Reading mutations in a nanobody against a YybH family protein

The target, a YybH family protein from Alphaproteobacteria: MNAAQTPEELHQDLARAYGARDLDGLLALFEADATLVLQPGAFARGSGEIRTALAGFLQLGGVMAVETIEVVPAGDCALTRTFWSIAEAGETKLSAHGVEILHKGEDGRWRFLLDHPFGGDEQARP

The starting nanobody (VHH): QVQLQESGGGLVQAGGSLRLSCAASGSIYSGHIMGWYRQAPGKEREFVAAITFEGSTKYADSVKGRFTISRDNAKNTVYLQMNSLKPEDTAVYYCAVKFVFSPDYGYWGQGTQVTVSS

Predicted starting complex, target first:
């Protein structure tokens, strides 16, 4: 049984579940009604769509690392910023700055309510 | 919507070189993989090379040492430098984009013909 989770521990659980290829474990880190941003104008909403997106993410392989940059609490929610990467054989395949809204449930555990894995990156303007 | 435009195909003698380009237009996050696939007449489309936004590359065994994929992130353009071309490299070459959170390749180009004469 896990102790009460922090936002930082949620980020570490994400990296661990990725490394274990644990799709169910990854999905469990999201609220049932969560939103995952995929690309501009494209979102995965709710467990079914998020599961499909996470399955695609796992196809990258490699090892994930997640660094918590900032946690800004707001009641039972928090805004967080992260830097995450996926590496294979010592070579970084991808990295990005994420922005997230987390929600602390009645069980005391933090989950993603909204996850924008690229929300902290500089984006091309129209 | 992302649109992909290939260029640089043509007719070349065996042993020659060609450089393909694929320009992506539209909004795109850094979390994507761009790649080249090819399809010869009567054959299934096959993987050639891929590159991530960070520049990590992967190649089919049949092209390693002869083909080099690269990219210009400012232009959202990938290049395929094809050296030491062989008749068996003759195919339509397609550019494609896979977003890391998508289960499938999302966008494909129209293709560009590469013909290698003996």
């Amino acid at each position: 049984m896990n102790a009460a989770q922090t936002p930082e521990e949620l980020h570490q659980d994400l990296a661990r579940a990725y490394g274990a290829r644990d799709l169910d474990g990854l999905l469990a880190l999201f609220e049932a009604d969560a939103t995952l941003v995929l690309q501009p104008g494209a979102f995965a909403r709710g467990s079914g769509e998020i599961r499909t997106a996470l399955a695609g993410f796992l196809q990258l392989g490699g090892v994930m690392a997640v660094e918590t940059i900032e946690v800004v609490p707001a009641g039972d929610c928090a805004l967080t910023r992260t830097f995450w990467s996926i590496a294979e054989a010592g070579e970084t395949k991808l990295s990005a700055h994420g922005v997230e809204i987390l929600h602390k449930g009645e069980d005391g555990r933090w989950r993603f309510l909204l996850d924008h894995p690229f929300g902290g990156d500089e984006q091309a303007r129209p | 919507q992302v649109q992909l435009q290939e260029s640089g195909g043509g007719l070349v003698q065996a042993g020659g070189s060609l450089r393909l380009s694929c320009a992506a237009s539209g909004s795109i996050y850094s979390g994507h993989i761009m790649g080249w696939y090819r399809q010869a007449p009567g054959k299934e489309r096959e993987f050639v090379a891929a590159i991530t936004f960070e520049g990590s590359t992967k190649y089919a065994d049949s092209v390693k040492g002869r083909f080099t994929i690269s990219r210009d992130n400012a232009k959202n353009t990938v290049y395929l430098q094809m050296n030491s071309l062989k008749p068996e490299d003759t195919a339509v070459y397609y550019c494609a984009v896979k977003f890391v959170f998508s289960p499938d390749y999302g966008y494909w180009g129209q293709g560009t013909q590469v013909t290698v004469s003996s």

The site on the target spans a helical stretch from Thr52 to Leu60, strand residues Leu36 to Gln39 and Thr92 to Ala96, and loop residues including Pro40, Pro117, Phe118 and Asp121. The nanobody meets it with all three CDR loops. Residues are numbered sequentially along each chain, without an antibody numbering scheme. All complexes here are modeled, and all binding outcomes are predictions rather than measurements. Every mutation is in the binder, and each design is compared with the parent, the best design so far.

Are G31Q and E54L together likely to hurt the interaction with the target? No, predicted binding stays about the same. In CDR1, Gly31 only grazes the target, whereas Gln31 packs against the target's Ala96 and Phe118 and hydrogen-bonds to Asp121, a bond the binder's Ser30 loses. In CDR2, Leu54 keeps Glu54's packing on the target's Leu94 but gives up Lys93 and a hydrogen bond to Ser95. Gains and losses may cancel, and the parent stays.

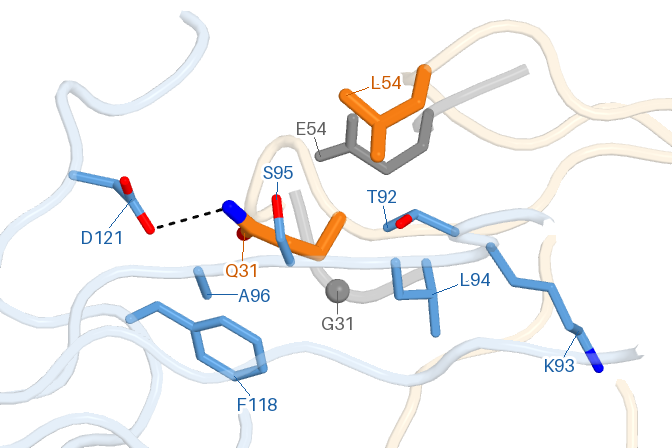
G31Q and E54L near target Leu94, Ser95, Phe118 and Asp121, with old side chains gray, new ones orange and target residues blue. These views use one predicted model apiece and draw its polar contacts as dashes; the description keeps to bonds found in a majority of the models.

Is binding lower or higher after I33D and E54D? Much lower, by prediction, and the complex cannot be modeled reliably. Ile33 in CDR1 lies at the edge of the target's Leu60, so aspartate may put a charge in greasy surroundings. Asp54 may also be too short to reach the target's Leu94 and Ser95. Either could be responsible.

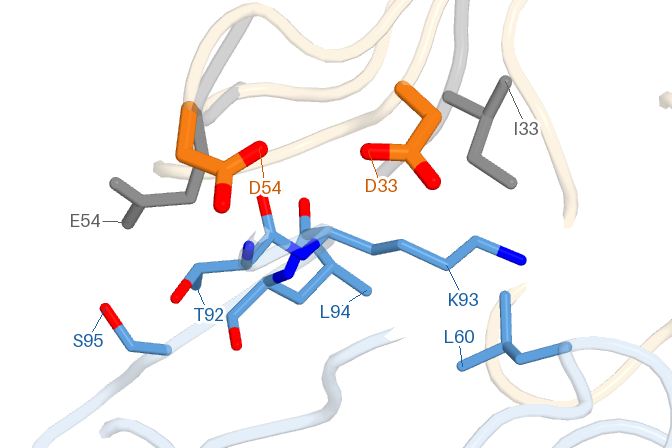
I33D and E54D, overlaid on the parent's pose, near target Leu60, Leu94 and Ser95.

Where does the design with Y29L and T52S stand relative to the parent? Far behind in predicted binding, with no dependable placement. The parent's Tyr29, in CDR1, spreads over the target's Val37 to Pro40, Phe118 and Gln123 and hydrogen-bonds to His116. Its Thr52, in CDR2, packs against the target's Lys93 and Leu94 and bonds to the Lys93 backbone. Both replacements are smaller, but this pair cannot show which matters.

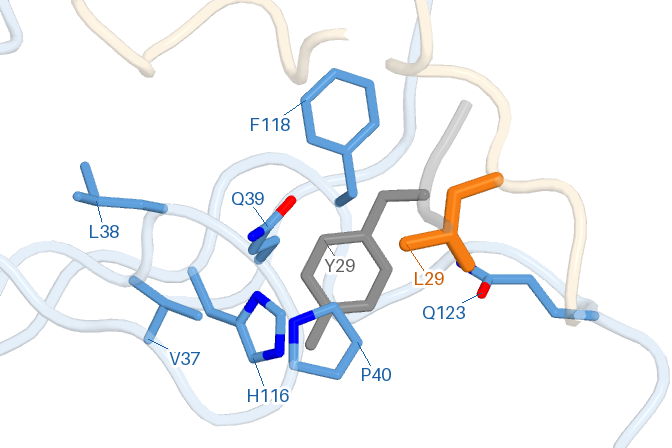
Y29L near target Gln39, Pro40, His116 and Phe118.

Are S56T and P103E likely to hurt the interaction? Yes, the prediction is weaker. Position 56 in CDR2 moves from the target's Lys93 to Thr92, while Glu103 in CDR3 packs on the target's Gln59, which proline only brushed. The whole pose shifts. Despite new CDR1 contacts, the binder's Thr52 loses its bond to the Lys93 backbone and Glu54 leaves Leu94, so a looser hold on that strand may be the cost.

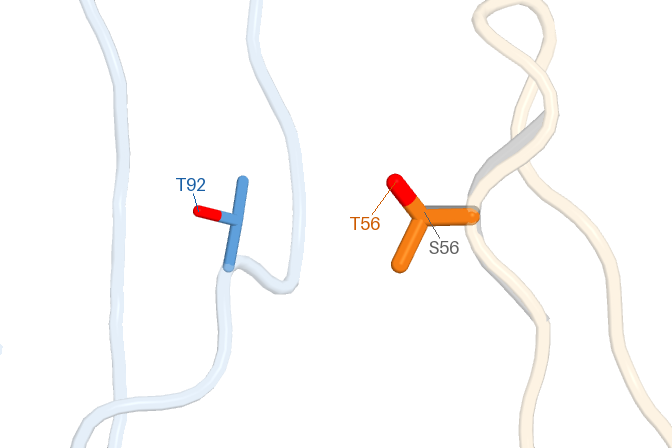
S56T beside target Thr92, with the parent overlaid on the new pose.

Do Y29Q and P103K lower or raise binding? They are predicted to lower it sharply, leaving the pose uncertain. Glutamine replaces the ring that covers the target's Pro40 and Phe118, and lysine puts a flexible, charged chain near the target's Gly56 and Gln59. Their separate effects are unknown.

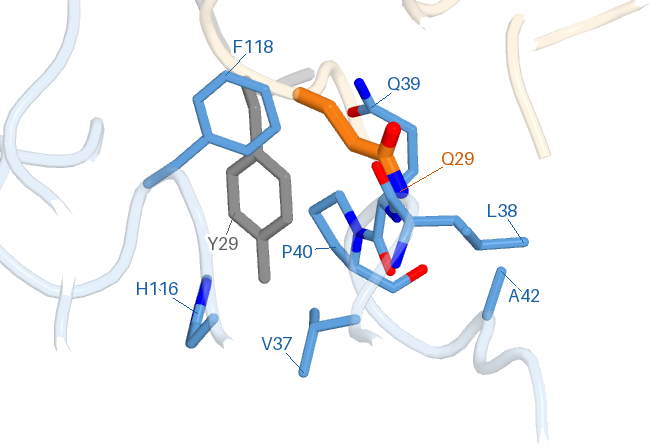
Y29Q, overlaid on the parent's pose, near target Pro40, His116 and Phe118.

Where does Y29L alone stand against the parent? Level in predicted binding, so it is not kept. Of tyrosine's broad footprint, leucine retains only the target's Pro40, while the binder's Phe99 gains packing on Leu38 and Phe118. The ring therefore seems dispensable, and the earlier drop with Y29L and T52S points to T52S or to the combination.

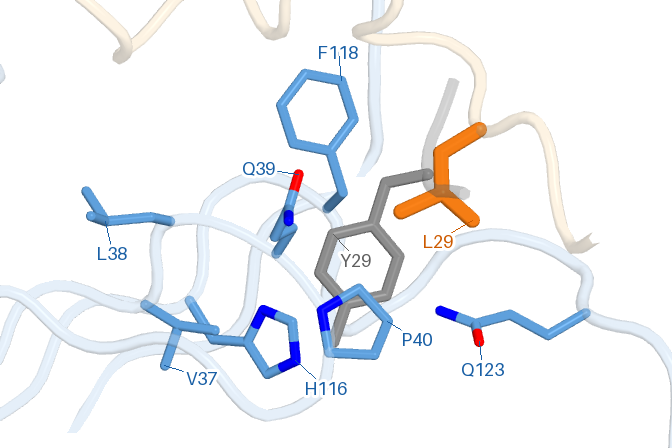
Y29L near target Leu38, Pro40, His116 and Phe118.

Is V100L likely to hurt the interaction? Yes, predicted binding falls and no trustworthy pose emerges. Val100 in CDR3 makes a backbone-to-backbone hydrogen bond with the target's Phe57 and nestles against Phe57, Leu60 and Leu94. Leucine is also hydrophobic, but it is longer and branches farther out, so shape probably matters here.

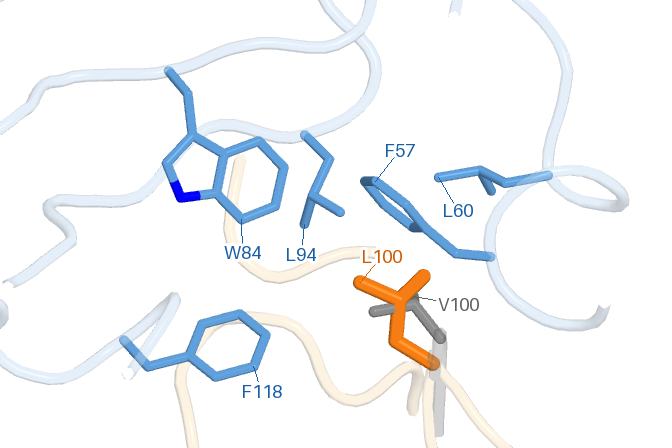
V100L among target Phe57, Leu60 and Leu94.

Is binding lower or higher with I28V and S30Y? Lower in the prediction, without a reliable pose. Ile28 in CDR1 scarcely reaches the target's Pro40, while Ser30 hydrogen-bonds to the target's Asp121. A bulky ring might disrupt that polar contact, although trimming residue 28 could also unsettle the loop.

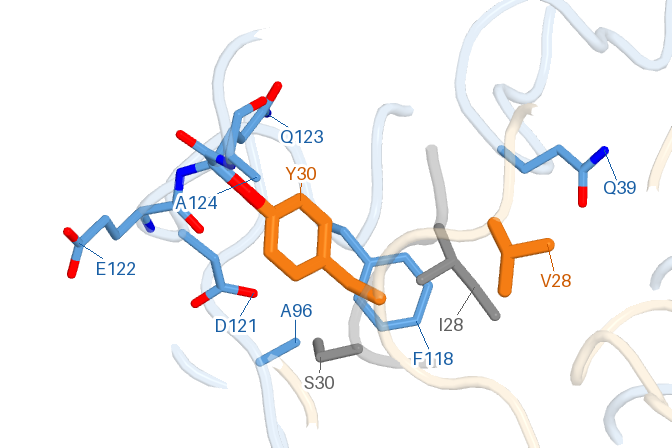
I28V and S30Y near target Gln39, Phe118 and Asp121.

Where do Y29S and G31Y leave the design? Behind the parent in predicted binding, with its placement unresolved. Serine removes most of the side chain lying on the target's Pro40, and tyrosine may crowd the space that Gly31 leaves beside the target's Leu94 and Phe118. Neither is tested alone.

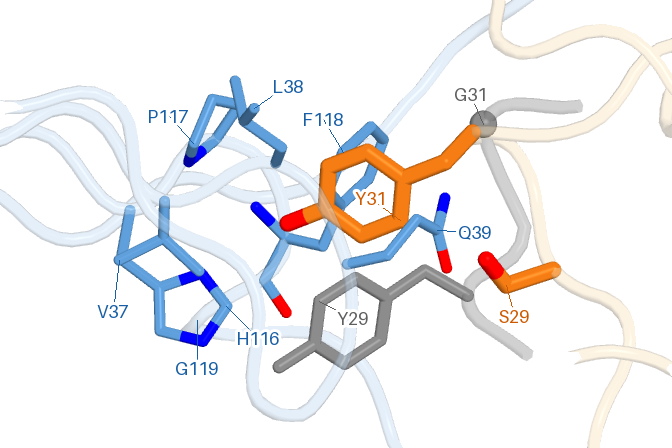
Y29S and G31Y, overlaid on the parent's pose, near target Leu38, Gln39 and Phe118.

Is E54G likely to hurt the interaction? Yes, binding is expected to weaken, and the pose is in doubt. Glycine has no side chain to pack on the target's Lys93 and Leu94 or bond to Ser95. Since the Leu54 design held level without that bond, lost packing or a floppier loop is the likelier cause.

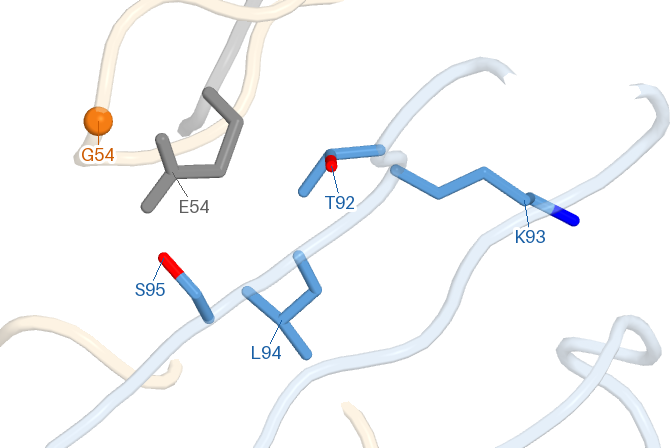
E54G beside target Lys93, Leu94 and Ser95.

Is binding lower or higher after Y29K and T52Q? Lower, as modeled, with no settled pose. Lysine brings charge to the largely nonpolar patch around the target's Pro40, and glutamine may be too long to reproduce the binder's Thr52 bond to the Lys93 backbone. The blame cannot be divided.

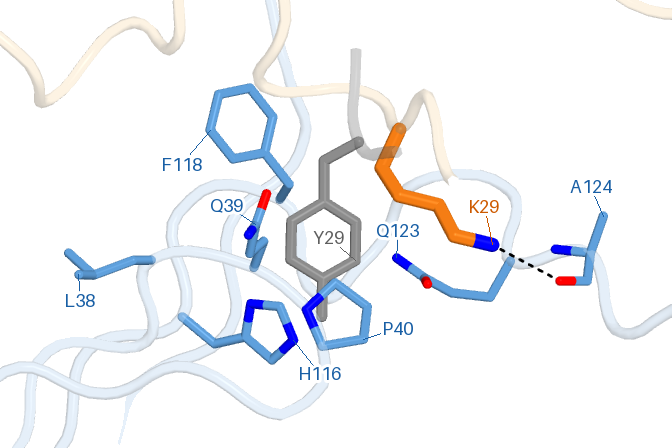
Y29K near target Pro40, His116 and Phe118.

Where does the F101R design stand relative to the parent? Far behind in predicted binding, and it cannot be placed with confidence. Phe101 in CDR3 fills a hydrophobic pocket lined by the target's Leu36, Leu38, Ala53, Phe57, Pro117 and Phe118. Arginine would bury a charge there with no acidic partner, which plausibly explains the large loss.

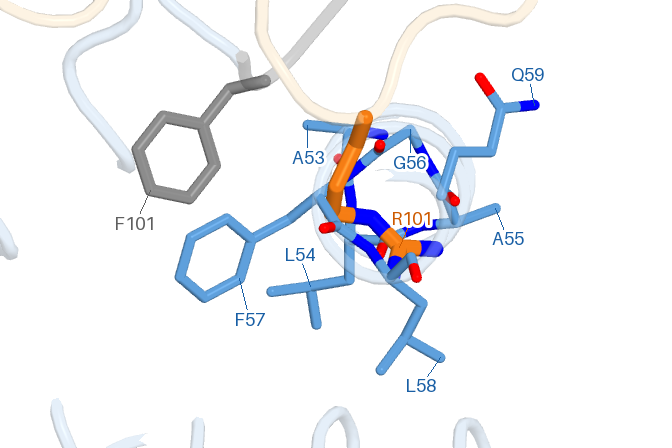
F101R, overlaid on the parent's pose, near target Ala53, Gly56 and Phe57.

Are G31S and F99N likely to hurt the interaction? No, they are predicted to help. Where glycine made little contact, Ser31 hydrogen-bonds to the backbone of the target's Leu38 and packs on Phe118. In CDR3, Phe99 merely rested on the target's Gln39, but Asn99 bonds to both Gln39 and the Leu38 backbone. The binder's His32 also bonds to Gln39, while Tyr29 loses Val37 and His116. Small polar side chains seem to suit this strand, though the credit belongs to the pair. This design becomes the parent.

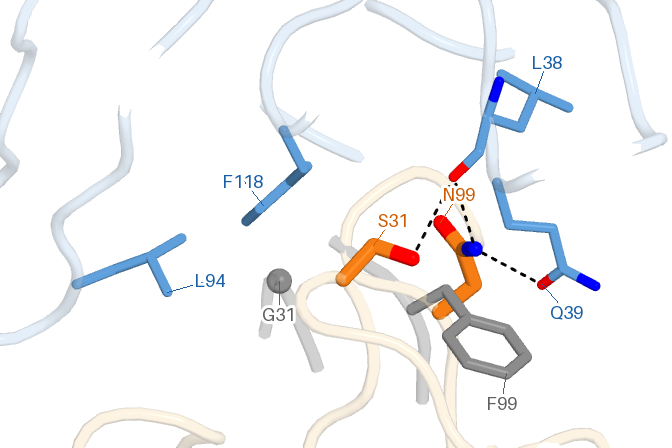
G31S and F99N near target Leu38, Gln39 and Phe118.

Is binding lower or higher after P103L? Higher, by prediction. Proline only skims the target's Gly56 and Gln59, whereas leucine lies against the target's Thr52, Ala55 and Gly56 and uses its backbone to hydrogen-bond to Gln59. The small alanine and glycine probably leave room on the helix for a larger nonpolar side chain. P103L is carried forward.

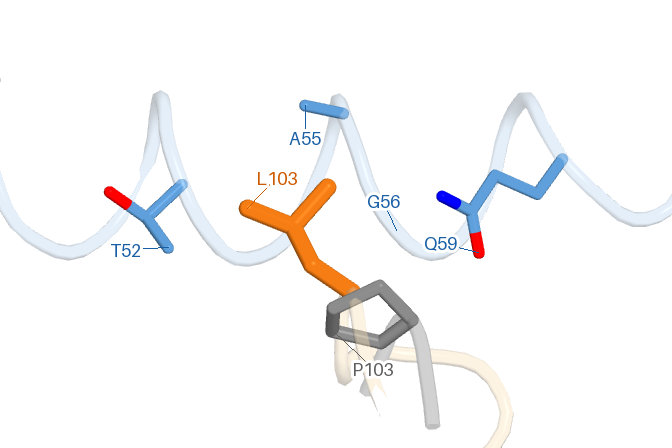
P103L beside target Thr52, Ala55, Gly56 and Gln59.

Where do E54R and S56T put the design relative to this parent? Behind it in predicted binding. Arg54 hydrogen-bonds to the target's Ser95 and His97 and forms a salt bridge with Asp121, but gives up glutamate's packing on Lys93 and Leu94. Thr56 packs on Lys93 as serine did. Meanwhile the binder's Thr52 loses its bond to the Lys93 backbone, and its Lys58 comes near the like charge of Lys93. These costs may outweigh the salt bridge, so the parent stays.

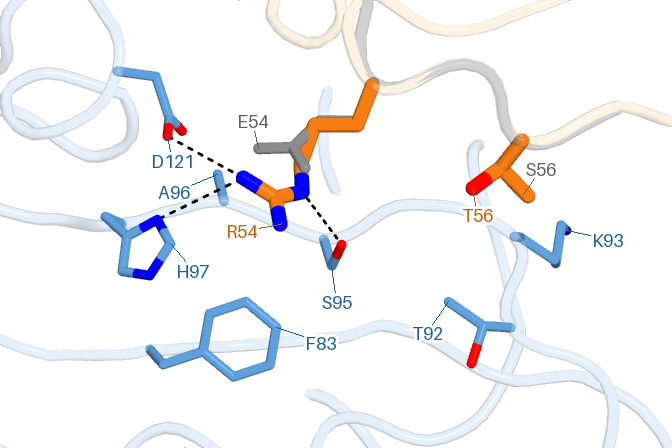
E54R and S56T near target Lys93, Ser95, His97 and Asp121, with the parent overlaid on the new pose.

Are Y29R and F101P likely to hurt the interaction? Yes, predicted binding drops steeply and no credible pose remains. Tyr29 now touches just the target's Gln39 and Pro40, while Phe101 still fills its pocket. Proline would leave much of that pocket empty and constrain CDR3, making it the likelier culprit, though arginine may contribute.

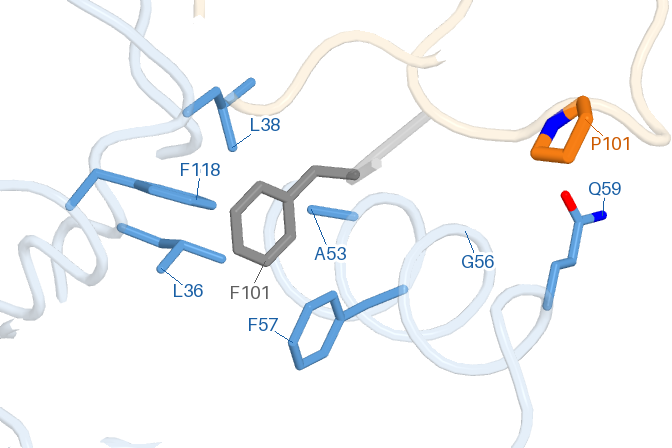
F101P, overlaid on the parent's pose, near target Leu36, Leu38, Ala53 and Phe57.

Is binding lower or higher with S30R and S102A? Higher in the prediction. Ser30 has little contact in this parent, whereas Arg30 reaches the backbone of the target's Ser95 with a hydrogen bond and packs on Phe118 and Asp121. Residue 102 in CDR3 hardly meets the target's Gly56 and Gln59 as either serine or alanine, and the binder's Leu103 slips off Gly56. The contacts point to arginine's reach, but neither mutation is isolated. Both are kept.

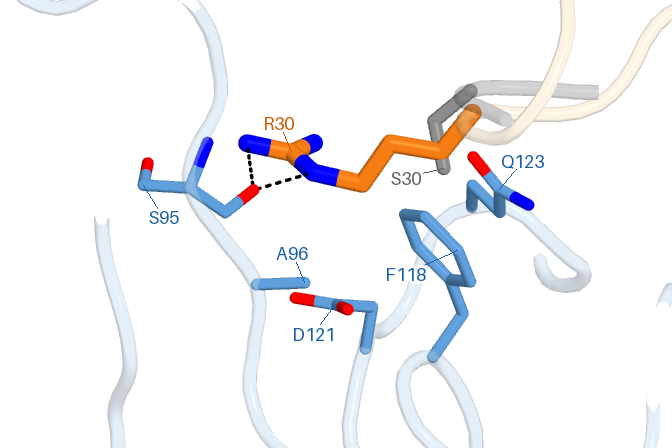
S30R near target Ser95, Phe118 and Asp121.

This design is the best overall. It carries S30R, G31S, F99N, S102A and P103L, has a confidently modeled interface, and is predicted to bind far better than the start.

Its sequence: QVQLQESGGGLVQAGGSLRLSCAASGSIYRSHIMGWYRQAPGKEREFVAAITFEGSTKYADSVKGRFTISRDNAKNTVYLQMNSLKPEDTAVYYCAVKNVFALDYGYWGQGTQVTVSS

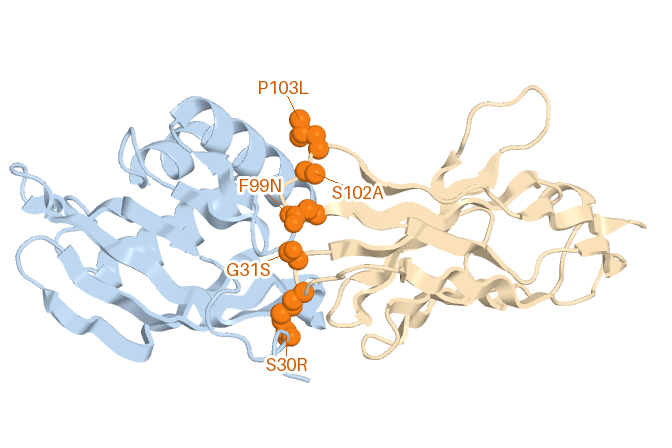
The final complex, with the target pale blue, the binder pale orange and side chains that differ from the start as orange spheres.

The predictions favor a binder anchored by Phe101 in the target's hydrophobic pocket, with compact Val100 against Phe57 and nonpolar Leu103 on the helix at Ala55. Around that core, they favor the small polar pair Ser31 and Asn99, which join His32 in bonding to the target's Leu38 and Gln39, and a long Arg30, introduced alongside Ala102, reaching the Ser95 backbone. In CDR2, they favor keeping Thr52 bonded to the target's Lys93 backbone and a side chain at 54 that packs on Leu94. Position 29 tolerates leucine as well as tyrosine in the starting design, while polar or charged replacements appear only in pairs that fare worse. The changes to avoid are arginine at 101, leucine at 100 and glycine at 54, and, on evidence from pairs, proline at 101, replacement of Thr52, charge at 33 or 103, tyrosine at 30 or 31, and threonine at 56.